Q: The target is a DUF11 domain-containing protein from Lentzea atacamensis: MTALPGQKVKFSTTVTNTGDTPLFDLRARTTTDGCNTTQGRLAPGATATADCATQAGDESGMPTSTVTATDKLGKKVETSTSVQVKVINPQLTITALWPKDRVEDGELVTITVTVGNPSAQPISDVEVAGEPAACRRTLPVLQPRERLTCTCRAAAPVNSRLTVSGAGAGNVISESAVVRIDHHTTAAETRFHRFAV

The starting nanobody, numbered sequentially like the target, is: QVQLVESGGGLVQAGGSLRLSCAASGFTGPPTSSRWYRQAPGKEREWVAAINLIGDEKYYADSVKGRFTISRDNAKNTVYLQMNSLKPEDTAVYYCNVWVYPGPYRTEEYWGQGTQVTVSA

Modelled complex:
Amino acid sequence: MTALPGQKVKFSTTVTNTGDTPLFDLRARTTTDGCNTTQGRLAPGATATADCATQAGDESGMPTSTVTATDKLGKKVETSTSVQVKVINPQLTITALWPKDRVEDGELVTITVTVGNPSAQPISDVEVAGEPAACRRTLPVLQPRERLTCTCRAAAPVNSRLTVSGAGAGNVISESAVVRIDHHTTAAETRFHRFAV
Amino acid sequence: QVQLVESGGGLVQAGGSLRLSCAASGFTGPPTSSRWYRQAPGKEREWVAAINLIGDEKYYADSVKGRFTISRDNAKNTVYLQMNSLKPEDTAVYYCNVWVYPGPYRTEEYWGQGTQVTVSA
């Protein structure tokens, strides 16, 4: 079964009395939560259902469902099974890079924009919006782990934001990158630039 | 105009190999990533693999990872899908898909006609 991080996940498990005497006080639990059973008594050969819930963590896992019962003499019996919970976490990334050397007012600067889907699920209806306008894009989908790079040009100075958005697992996701391209006048100096992000 | 022509499909026994090709021509803007999709009878089209323009970033669906390899030859404008250790579940029509971005908010999507791959037990 599949869940978002922190999502409450509901599931059912079944237990069968394979013995030849009745069982009583049927209880079920997960590693994190309790369960509701459909019956407290289980005749030989009969099957009961336990409806359980657990909360997904940040990563996929195998929480254990445990069922206990007692015979008429108070002897406890126990069985367990694991439930696979796949956790999906739809995400988008955006970065913008540009050369930092000597930029005059009004000079066109080439911006390299990379958008990515670091998650294991596709992200649909992807849009890069904001400024500079030349960097705006639409993408039908970003596949799992896929990154796409494009370029665009803008006149210095630029102090703006690009935002990538998309739909993943029924949610809208967005992320932003700042674009700050300063301009300089004719004052001479040797400069070293660090790329933003 | 833009054409994408798939080839290399056919009938192969399970455990065998095939190499698909997608030859591209007629692009009006800079090409970007190229993709392979497949569609089995009665199923929705599913993504198989993607490769970026340079060819140094490759992406695969979990169902084919380790068995399929995507590659490209930009001098020939051709993308390949090497399919090894083929299974009957790989039987499908395989489609080539390419996107081109001629300007802001403009995405042009192209599909080939498809090539049939059949894997017998």
């Amino acid at each position: 079964m599949t869940a978002l991080p922190g999502q409450k996940v509901k599931f059912s498990t079944t237990v069968t009395n394979t013995g030849d005497t009745p069982l009583f006080d049927l209880r079920a639990r997960t590693t994190t939560d309790g369960c509701n059973t459909t019956q407290g008594r289980l005749a030989p050969g009969a099957t009961a259902t336990a409806d359980c819930a657990t909360q997904a963590g940040d990563e996929s896992g195998m929480p254990t469902s445990t069922v206990t019962a007692t015979d008429k003499l108070g002897k406890k019996v126990e069985t367990s099974t694991s439930v696979q919970v796949k956790v999906i976490n739809p995400q988008l990334t955006i970065t913008a890079l540009w050369p930092k050397d000597r930029v005059e007012d009004g000079e066109l600067v080439t911006i390299t924009v990379t958008v990515g889907n670091p998650s294991a699920q596709p992200i649909s209806d992807v849009e890069v919006a904001g400024e500079p306008a030349a960097c705006r894009r639409t993408l039908p989908v970003l596949q799992p782990r896929e990154r796409l790079t494009c370029t665009c040009r803008a006149a210095a100075p630029v102090n703006s934001r690009l935002t990538v958005s998309g739909a993943g697992a029924g949610n809208v996701i967005s992320e932003s990158a700042v674009v700050r391209i300063d301009h300089h006048t004719t004052a001479a100096e040797t400069r070293f630039h660090r790329f933003a992000v | 105009q833009v054409q994408l022509v798939e080839s290399g499909g056919g009938l192969v026994q399970a455990g065998g190999s095939l190499r698909l090709s997608c030859a591209a021509s007629g692009f009006t803007g800079p090409p970007t990533s190229s993709r392979w999709y497949r569609q089995a009878p009665g199923k929705e089209r599913e993504w198989v693999a993607a490769i970026n323009l340079i060819g140094d970033e490759k992406y695969y669906a979990d169902s084919v990872k380790g068995r399929f390899t995507i590659s490209r030859d930009n001098a020939k404008n051709t993308v390949y899908l090497q399919m090894n250790s083929l299974k009957p579940e790989d039987t499908a029509v395989y489609y080539c898909n390419v996107w081109v971005y001629p300007g802001p908010y403009r995405t042009e999507e192209y599909w080939g006609q498809g090539t049939q791959v059949t894997v017998s037990a």

A: All structures and outcomes here are computed predictions, and real binding may differ.

Q: The first round is T32I, in the nanobody's CDR1, where Thr32 has no steady contact with the target. What happens?

A: The mutation is predicted to stabilize the complex and is carried forward. Ile32 grazes the target's Leu139 and Leu148, while the nanobody's Tyr105 loses contact with target Glu127 and its Thr107 loses a hydrogen bond. A nonpolar side chain may suit those leucines, though such light contact explains little.

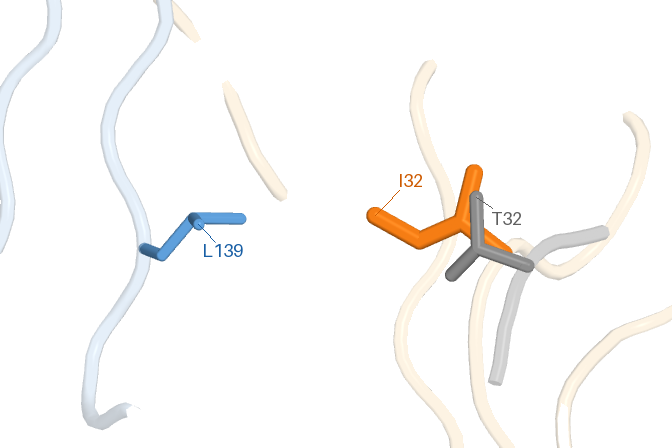
T32I near target Leu139, with the old side chain gray, the new one orange and target residues blue. Only one of the repeated predictions is pictured each time, with dashes for its possible hydrogen bonds; only those that persist from model to model count as bonds in the text.

Q: What about R106G, in CDR3? Arg106 only brushes the target's Thr138.

A: It is predicted to destabilize the complex greatly, leaving no reliable binding pose. So faint a contact cannot account for that. Glycine may make the loop too flexible.

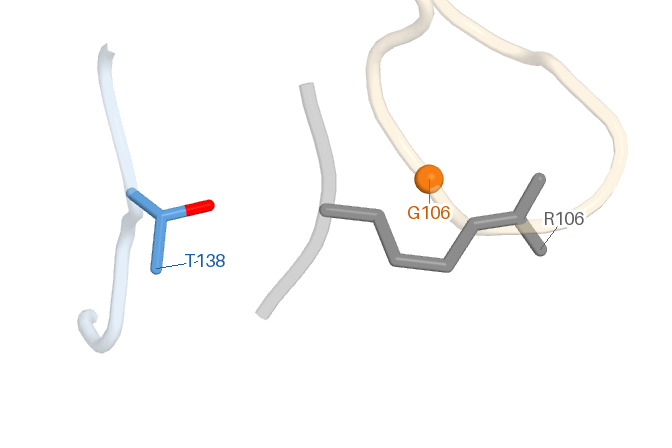
R106G beside target Thr138.

Q: Next door, Thr107 hydrogen-bonds to the backbone of target Thr138. How does T107Y fare?

A: Strong destabilization is predicted, and the nanobody has no clear placement. A large ring probably cannot fit where the loop runs so close to the target's backbone.

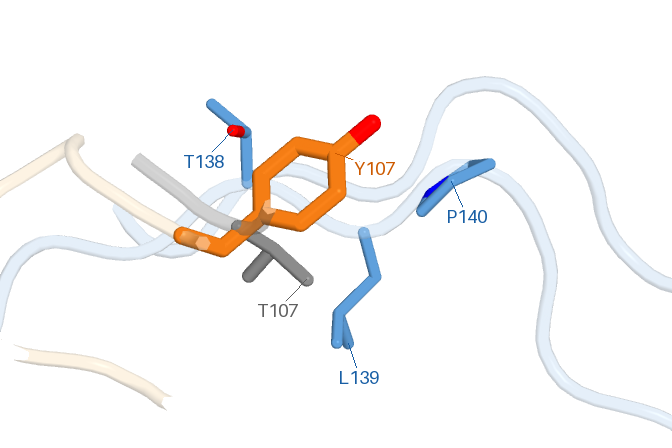
T107Y with target Thr138, Leu139 and Pro140.

Q: This round combines R35A and Y101F. Arg35, in CDR1, forms a salt bridge with target Glu146, and Tyr101, in CDR3, rests against target Arg137.

A: Together they are predicted to destabilize the complex severely, with no dependable pose. Losing the salt bridge is a plausible cause, but this round cannot separate the two mutations.

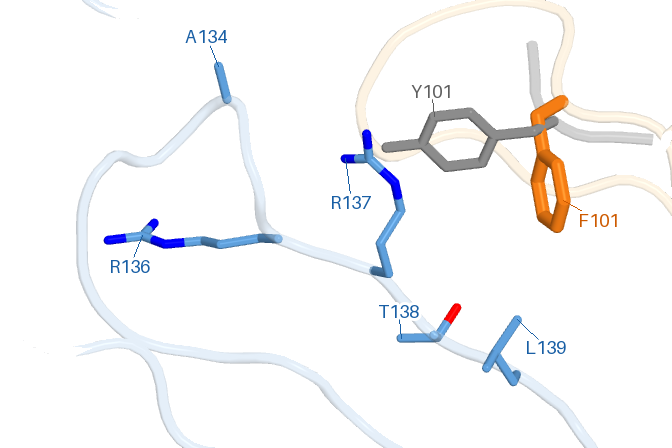
Y101F with target Arg136, Arg137, Thr138 and Leu139.

Q: And Y101R alone, replacing that ring against target Arg137?

A: The predicted complex is far less stable, and its arrangement is uncertain. An aromatic ring can lie along an arginine side chain, whereas a second positive charge is likely to repel it.

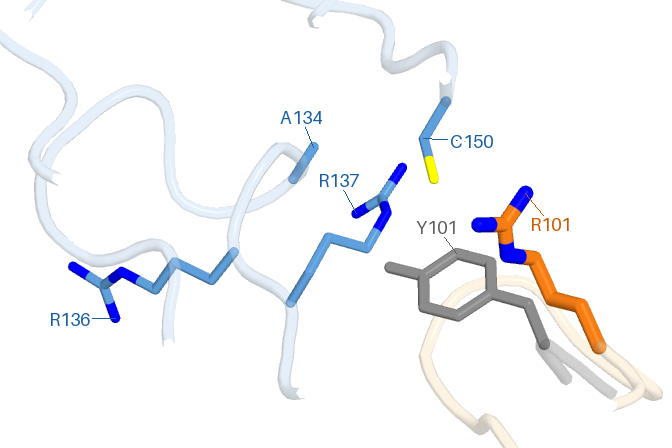
Y101R with target Arg136, Arg137 and Cys150.

Q: Trp99, in CDR3, lies against the target's Leu139, Pro140, Val141 and Leu148. What does W99E do?

A: It is predicted to destabilize the complex sharply, and no convincing pose emerges. All four neighbours are nonpolar, so glutamate would probably shed its water without finding a partner for its charge.

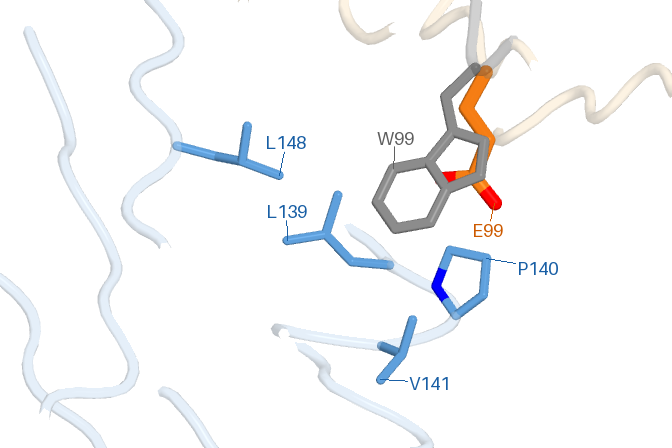
W99E with target Leu139, Pro140, Val141 and Leu148.

Q: How about W99Y, against the same four residues?

A: Predicted stability is about the same, so Trp99 stays. Tyr99 keeps the Pro140 contact and hydrogen-bonds to the backbone of Val141. The nanobody's Ile32 reaches target Cys150, and its Ser33 and Arg35 gain hydrogen bonds. These additions may offset the lost packing.

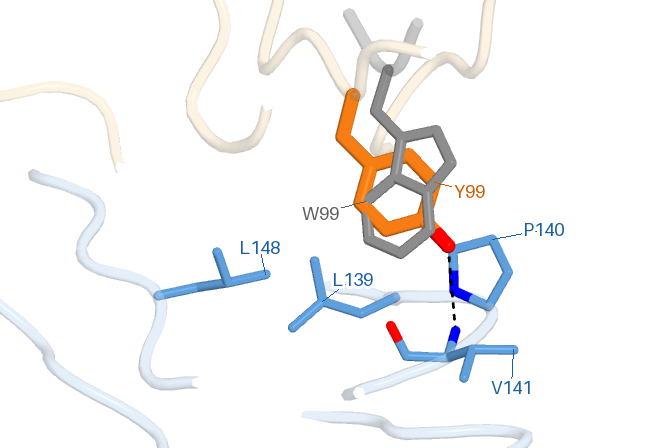
W99Y with target Leu139, Pro140, Val141 and Leu148.

Q: In CDR2, Tyr59 leans on target Arg145 and Glu146 and hydrogen-bonds to the backbone of Arg147. What follows from Y59S?

A: It is predicted to destabilize the complex. Ser59 still touches Arg145 and bonds to the backbone of target Pro144, but no longer reaches Glu146 or Arg147. New CDR1 contacts apparently cannot replace the ring's broad coverage of this strand.

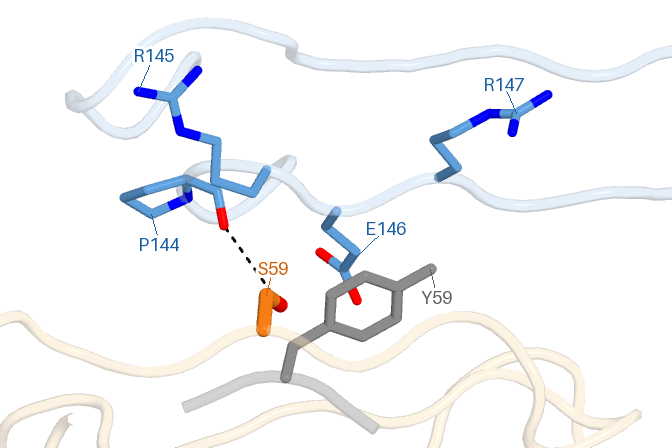
Y59S with target Pro144, Arg145, Glu146 and Arg147.

Q: Ser33, in CDR1, makes only glancing contact with target Glu146 and Leu148. What about S33Y?

A: A large loss of stability is predicted, with no trustworthy pose. The space around serine is probably too tight for a ring.

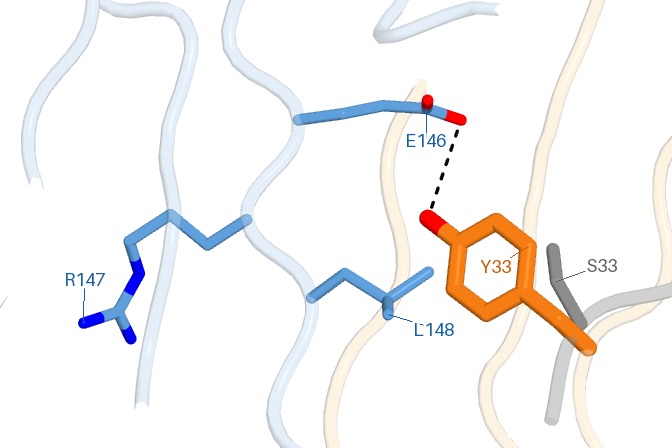
S33Y with target Glu146, Arg147 and Leu148.

Q: Now W99L comes with T107A. Trp99 covers the nonpolar patch around target Leu139, and Thr107 bonds to the backbone of target Thr138.

A: The pair is predicted to stabilize the complex greatly, and both enter the running best. Leu99 sits against Leu139 and Pro140, while Ala107 touches Leu139 and forms a backbone-to-backbone hydrogen bond with Thr138. The nanobody's Ser33, Arg35 and Tyr101 gain hydrogen bonds to target Glu146 and the Val141 and Thr138 backbones, respectively. Smaller side chains may let CDR3 settle closer, though neither mutation can be credited alone.

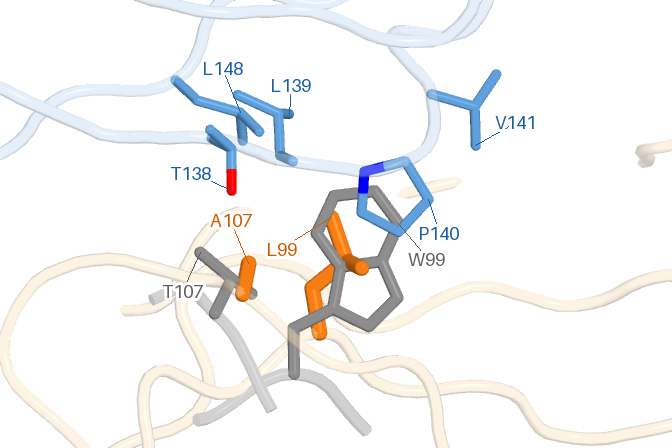
W99L and T107A with target Thr138, Leu139, Pro140, Val141 and Leu148.

Q: Gly55, in CDR2, has no consistent target contact. What is the effect of G55E?

A: This mutation is predicted to stabilize the complex, so it joins the running best. Glu55 and the nanobody's Ile54 now rest on target Thr149, and its Asn52 hydrogen-bonds to both Thr149 and the backbone of target Arg147. Glu55 shows no salt bridge, so the benefit may come from seating the loop along this strand.

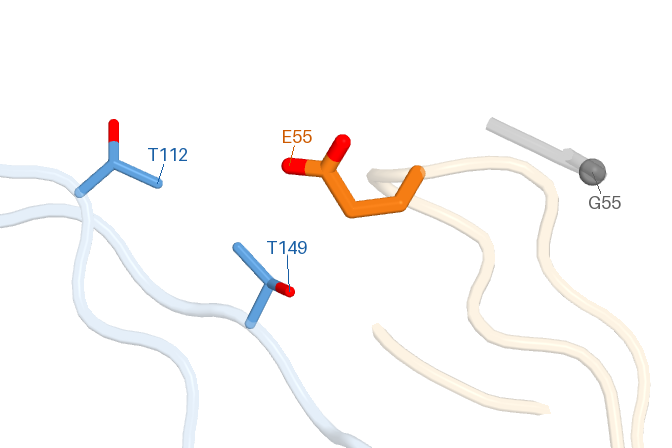
G55E with target Thr112 and Thr149.

Q: What about Y101F by itself? Tyr101 now contacts target Arg137 and Cys150 and bonds to the backbone of Thr138.

A: The complex is predicted to be about as stable, and Tyr101 is retained. Phe101 loses the hydrogen bond but touches Arg137, Cys150 and Leu139, so the ring seems to matter more than the hydroxyl. That casts suspicion on R35A in the earlier pair, although the rest of the nanobody has since changed.

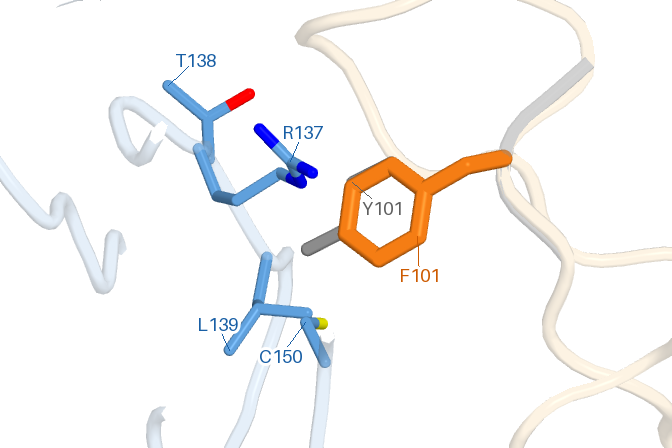
Y101F with target Arg137, Thr138, Leu139 and Cys150.

Q: Arg106 still just skims target Thr138. How does R106Q compare?

A: It leaves predicted stability essentially unchanged and is not adopted. Gln106 touches Thr138 just as lightly, suggesting that the positive charge is dispensable.

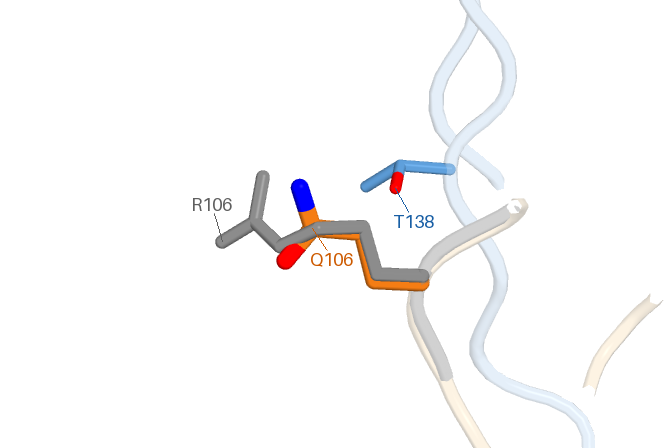
R106Q beside target Thr138.

Q: In CDR2, N52I is paired with E55H. Asn52 bonds to target Thr149 and the Arg147 backbone, and Glu55 lies against Thr149.

A: They are predicted to destabilize the complex heavily, and no pose is credible. Isoleucine cannot make asparagine's side-chain hydrogen bonds, which is a likely cause, but histidine may contribute too.

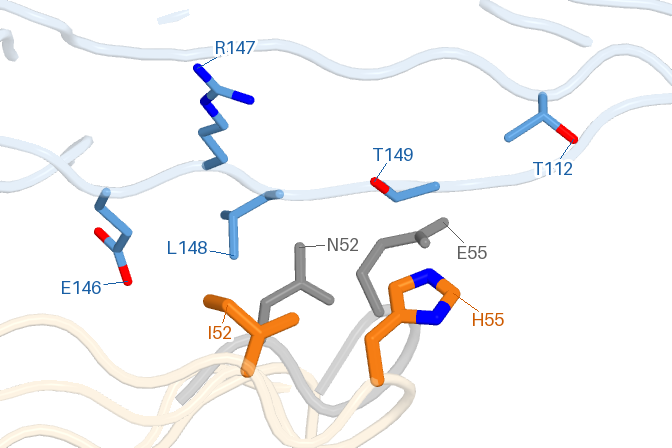
N52I and E55H with target Arg147, Leu148 and Thr149.

Q: And E55G with R106D? Glu55 rests on target Thr149, while Arg106 hardly meets Thr138.

A: This combination is predicted to destabilize the complex. Asp106 gains a hydrogen bond to Thr138, but Gly55 has no steady contact, the nanobody's Asn52 loses both hydrogen bonds, and its Arg35 leaves target Gln143. That fits a reversal of the G55E gain, though the aspartate's share is unknown.

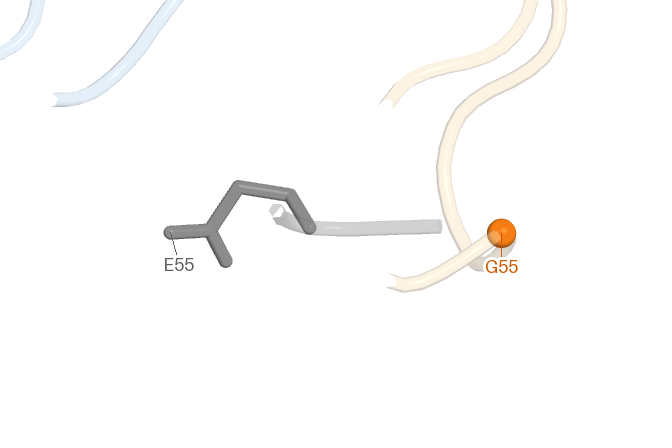
E55G, with no target residue close enough to be drawn.

Q: What does R106G do in the present running best, where Arg106 has the same faint contact with target Thr138?

A: Once more it is predicted to destabilize the complex greatly, with no settled pose. Since glutamine is tolerated, the trouble probably lies in glycine's backbone freedom.

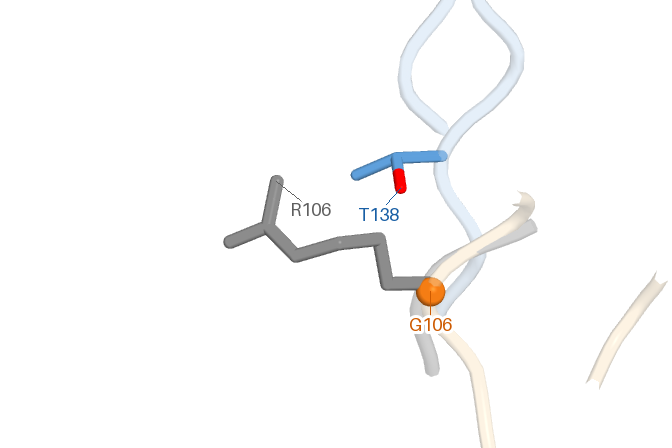
R106G next to target Thr138.

Q: Does R106Y change anything at that lightly touching position?

A: Predicted stability hardly moves, so Arg106 remains. Tyr106 only grazes target Thr138, and the nanobody's Ala107 loses its backbone bond to Thr138 and its contact with Leu139. The contacts do not explain why that costs so little.

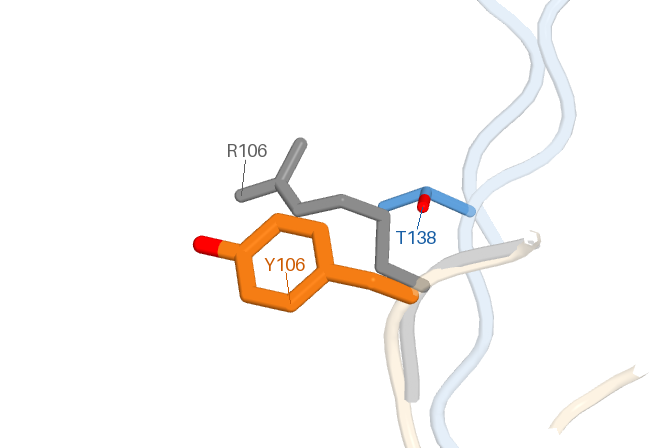
R106Y beside target Thr138.

Q: Arg35 now forms its salt bridge with target Glu146, touches Gln143 and bonds to the backbone of Val141. What happens with R35N?

A: The mutation is predicted to destabilize the complex severely. Asn35 barely reaches Gln143, and the nanobody's Asn52, Glu55 and Tyr59 lose contacts with target Thr149 or Arg147. Asparagine is shorter and uncharged, so it probably cannot supply an anchor that also steadies CDR2.

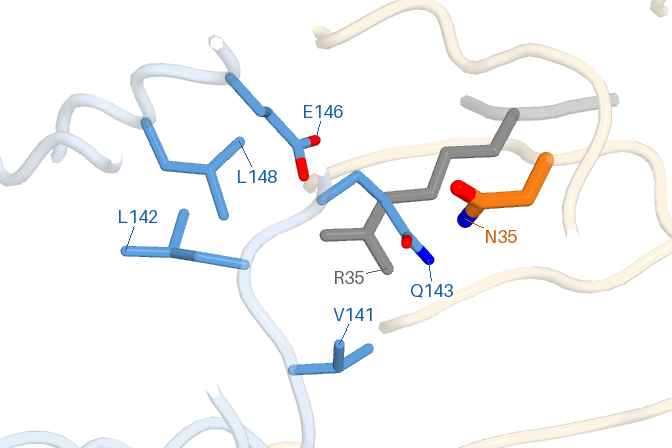
R35N with target Val141, Gln143 and Glu146.

Q: Which design is best overall?

A: The one carrying T32I, G55E, W99L and T107A. Its complex is predicted to be far more stable than the starting one, with a confidently modelled interface. Its sequence is: QVQLVESGGGLVQAGGSLRLSCAASGFTGPPISSRWYRQAPGKEREWVAAINLIEDEKYYADSVKGRFTISRDNAKNTVYLQMNSLKPEDTAVYYCNVLVYPGPYRAEEYWGQGTQVTVSA

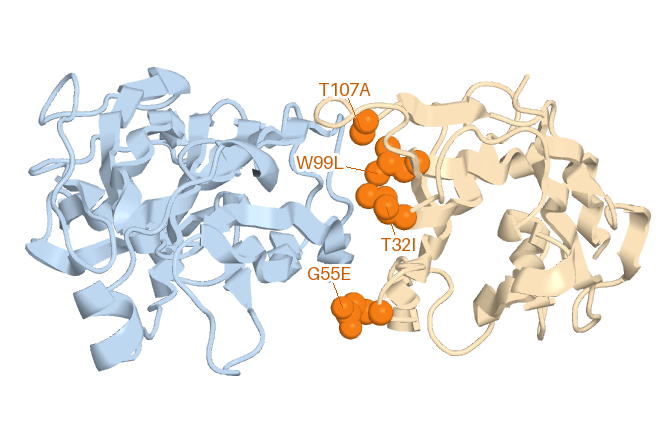
The whole final complex, with the target pale blue, the nanobody pale orange and the side chains that differ from the start as orange spheres.

Q: What does this target want from a binder?

A: The predictions favor a long, positive side chain at nanobody position 35, facing target Glu146, with the framework's Tyr37 and Trp47 meeting target Gln143. Along the target's strand from Arg145 to Thr149, they favor an aromatic residue at 59 and glutamate over glycine at 55. Asn52 supplies hydrogen bonds there, and the nanobody's Glu57 pairs with target Arg147.

In CDR3, they favor tyrosine or phenylalanine at 101, against target Arg137, and leucine at 99 together with alanine at 107, near target Leu139. The nanobody's Tyr105 and Ala107 hold target Thr138 through backbone hydrogen bonds. Isoleucine is preferred to threonine at 32, and position 106 accepts arginine, glutamine or tyrosine.

The predictions argue against bulky rings at 33 or 107, a negative charge at 99, a positive charge at 101, short side chains at 35 or 59, and glycine at 106, even though that position scarcely touches the target.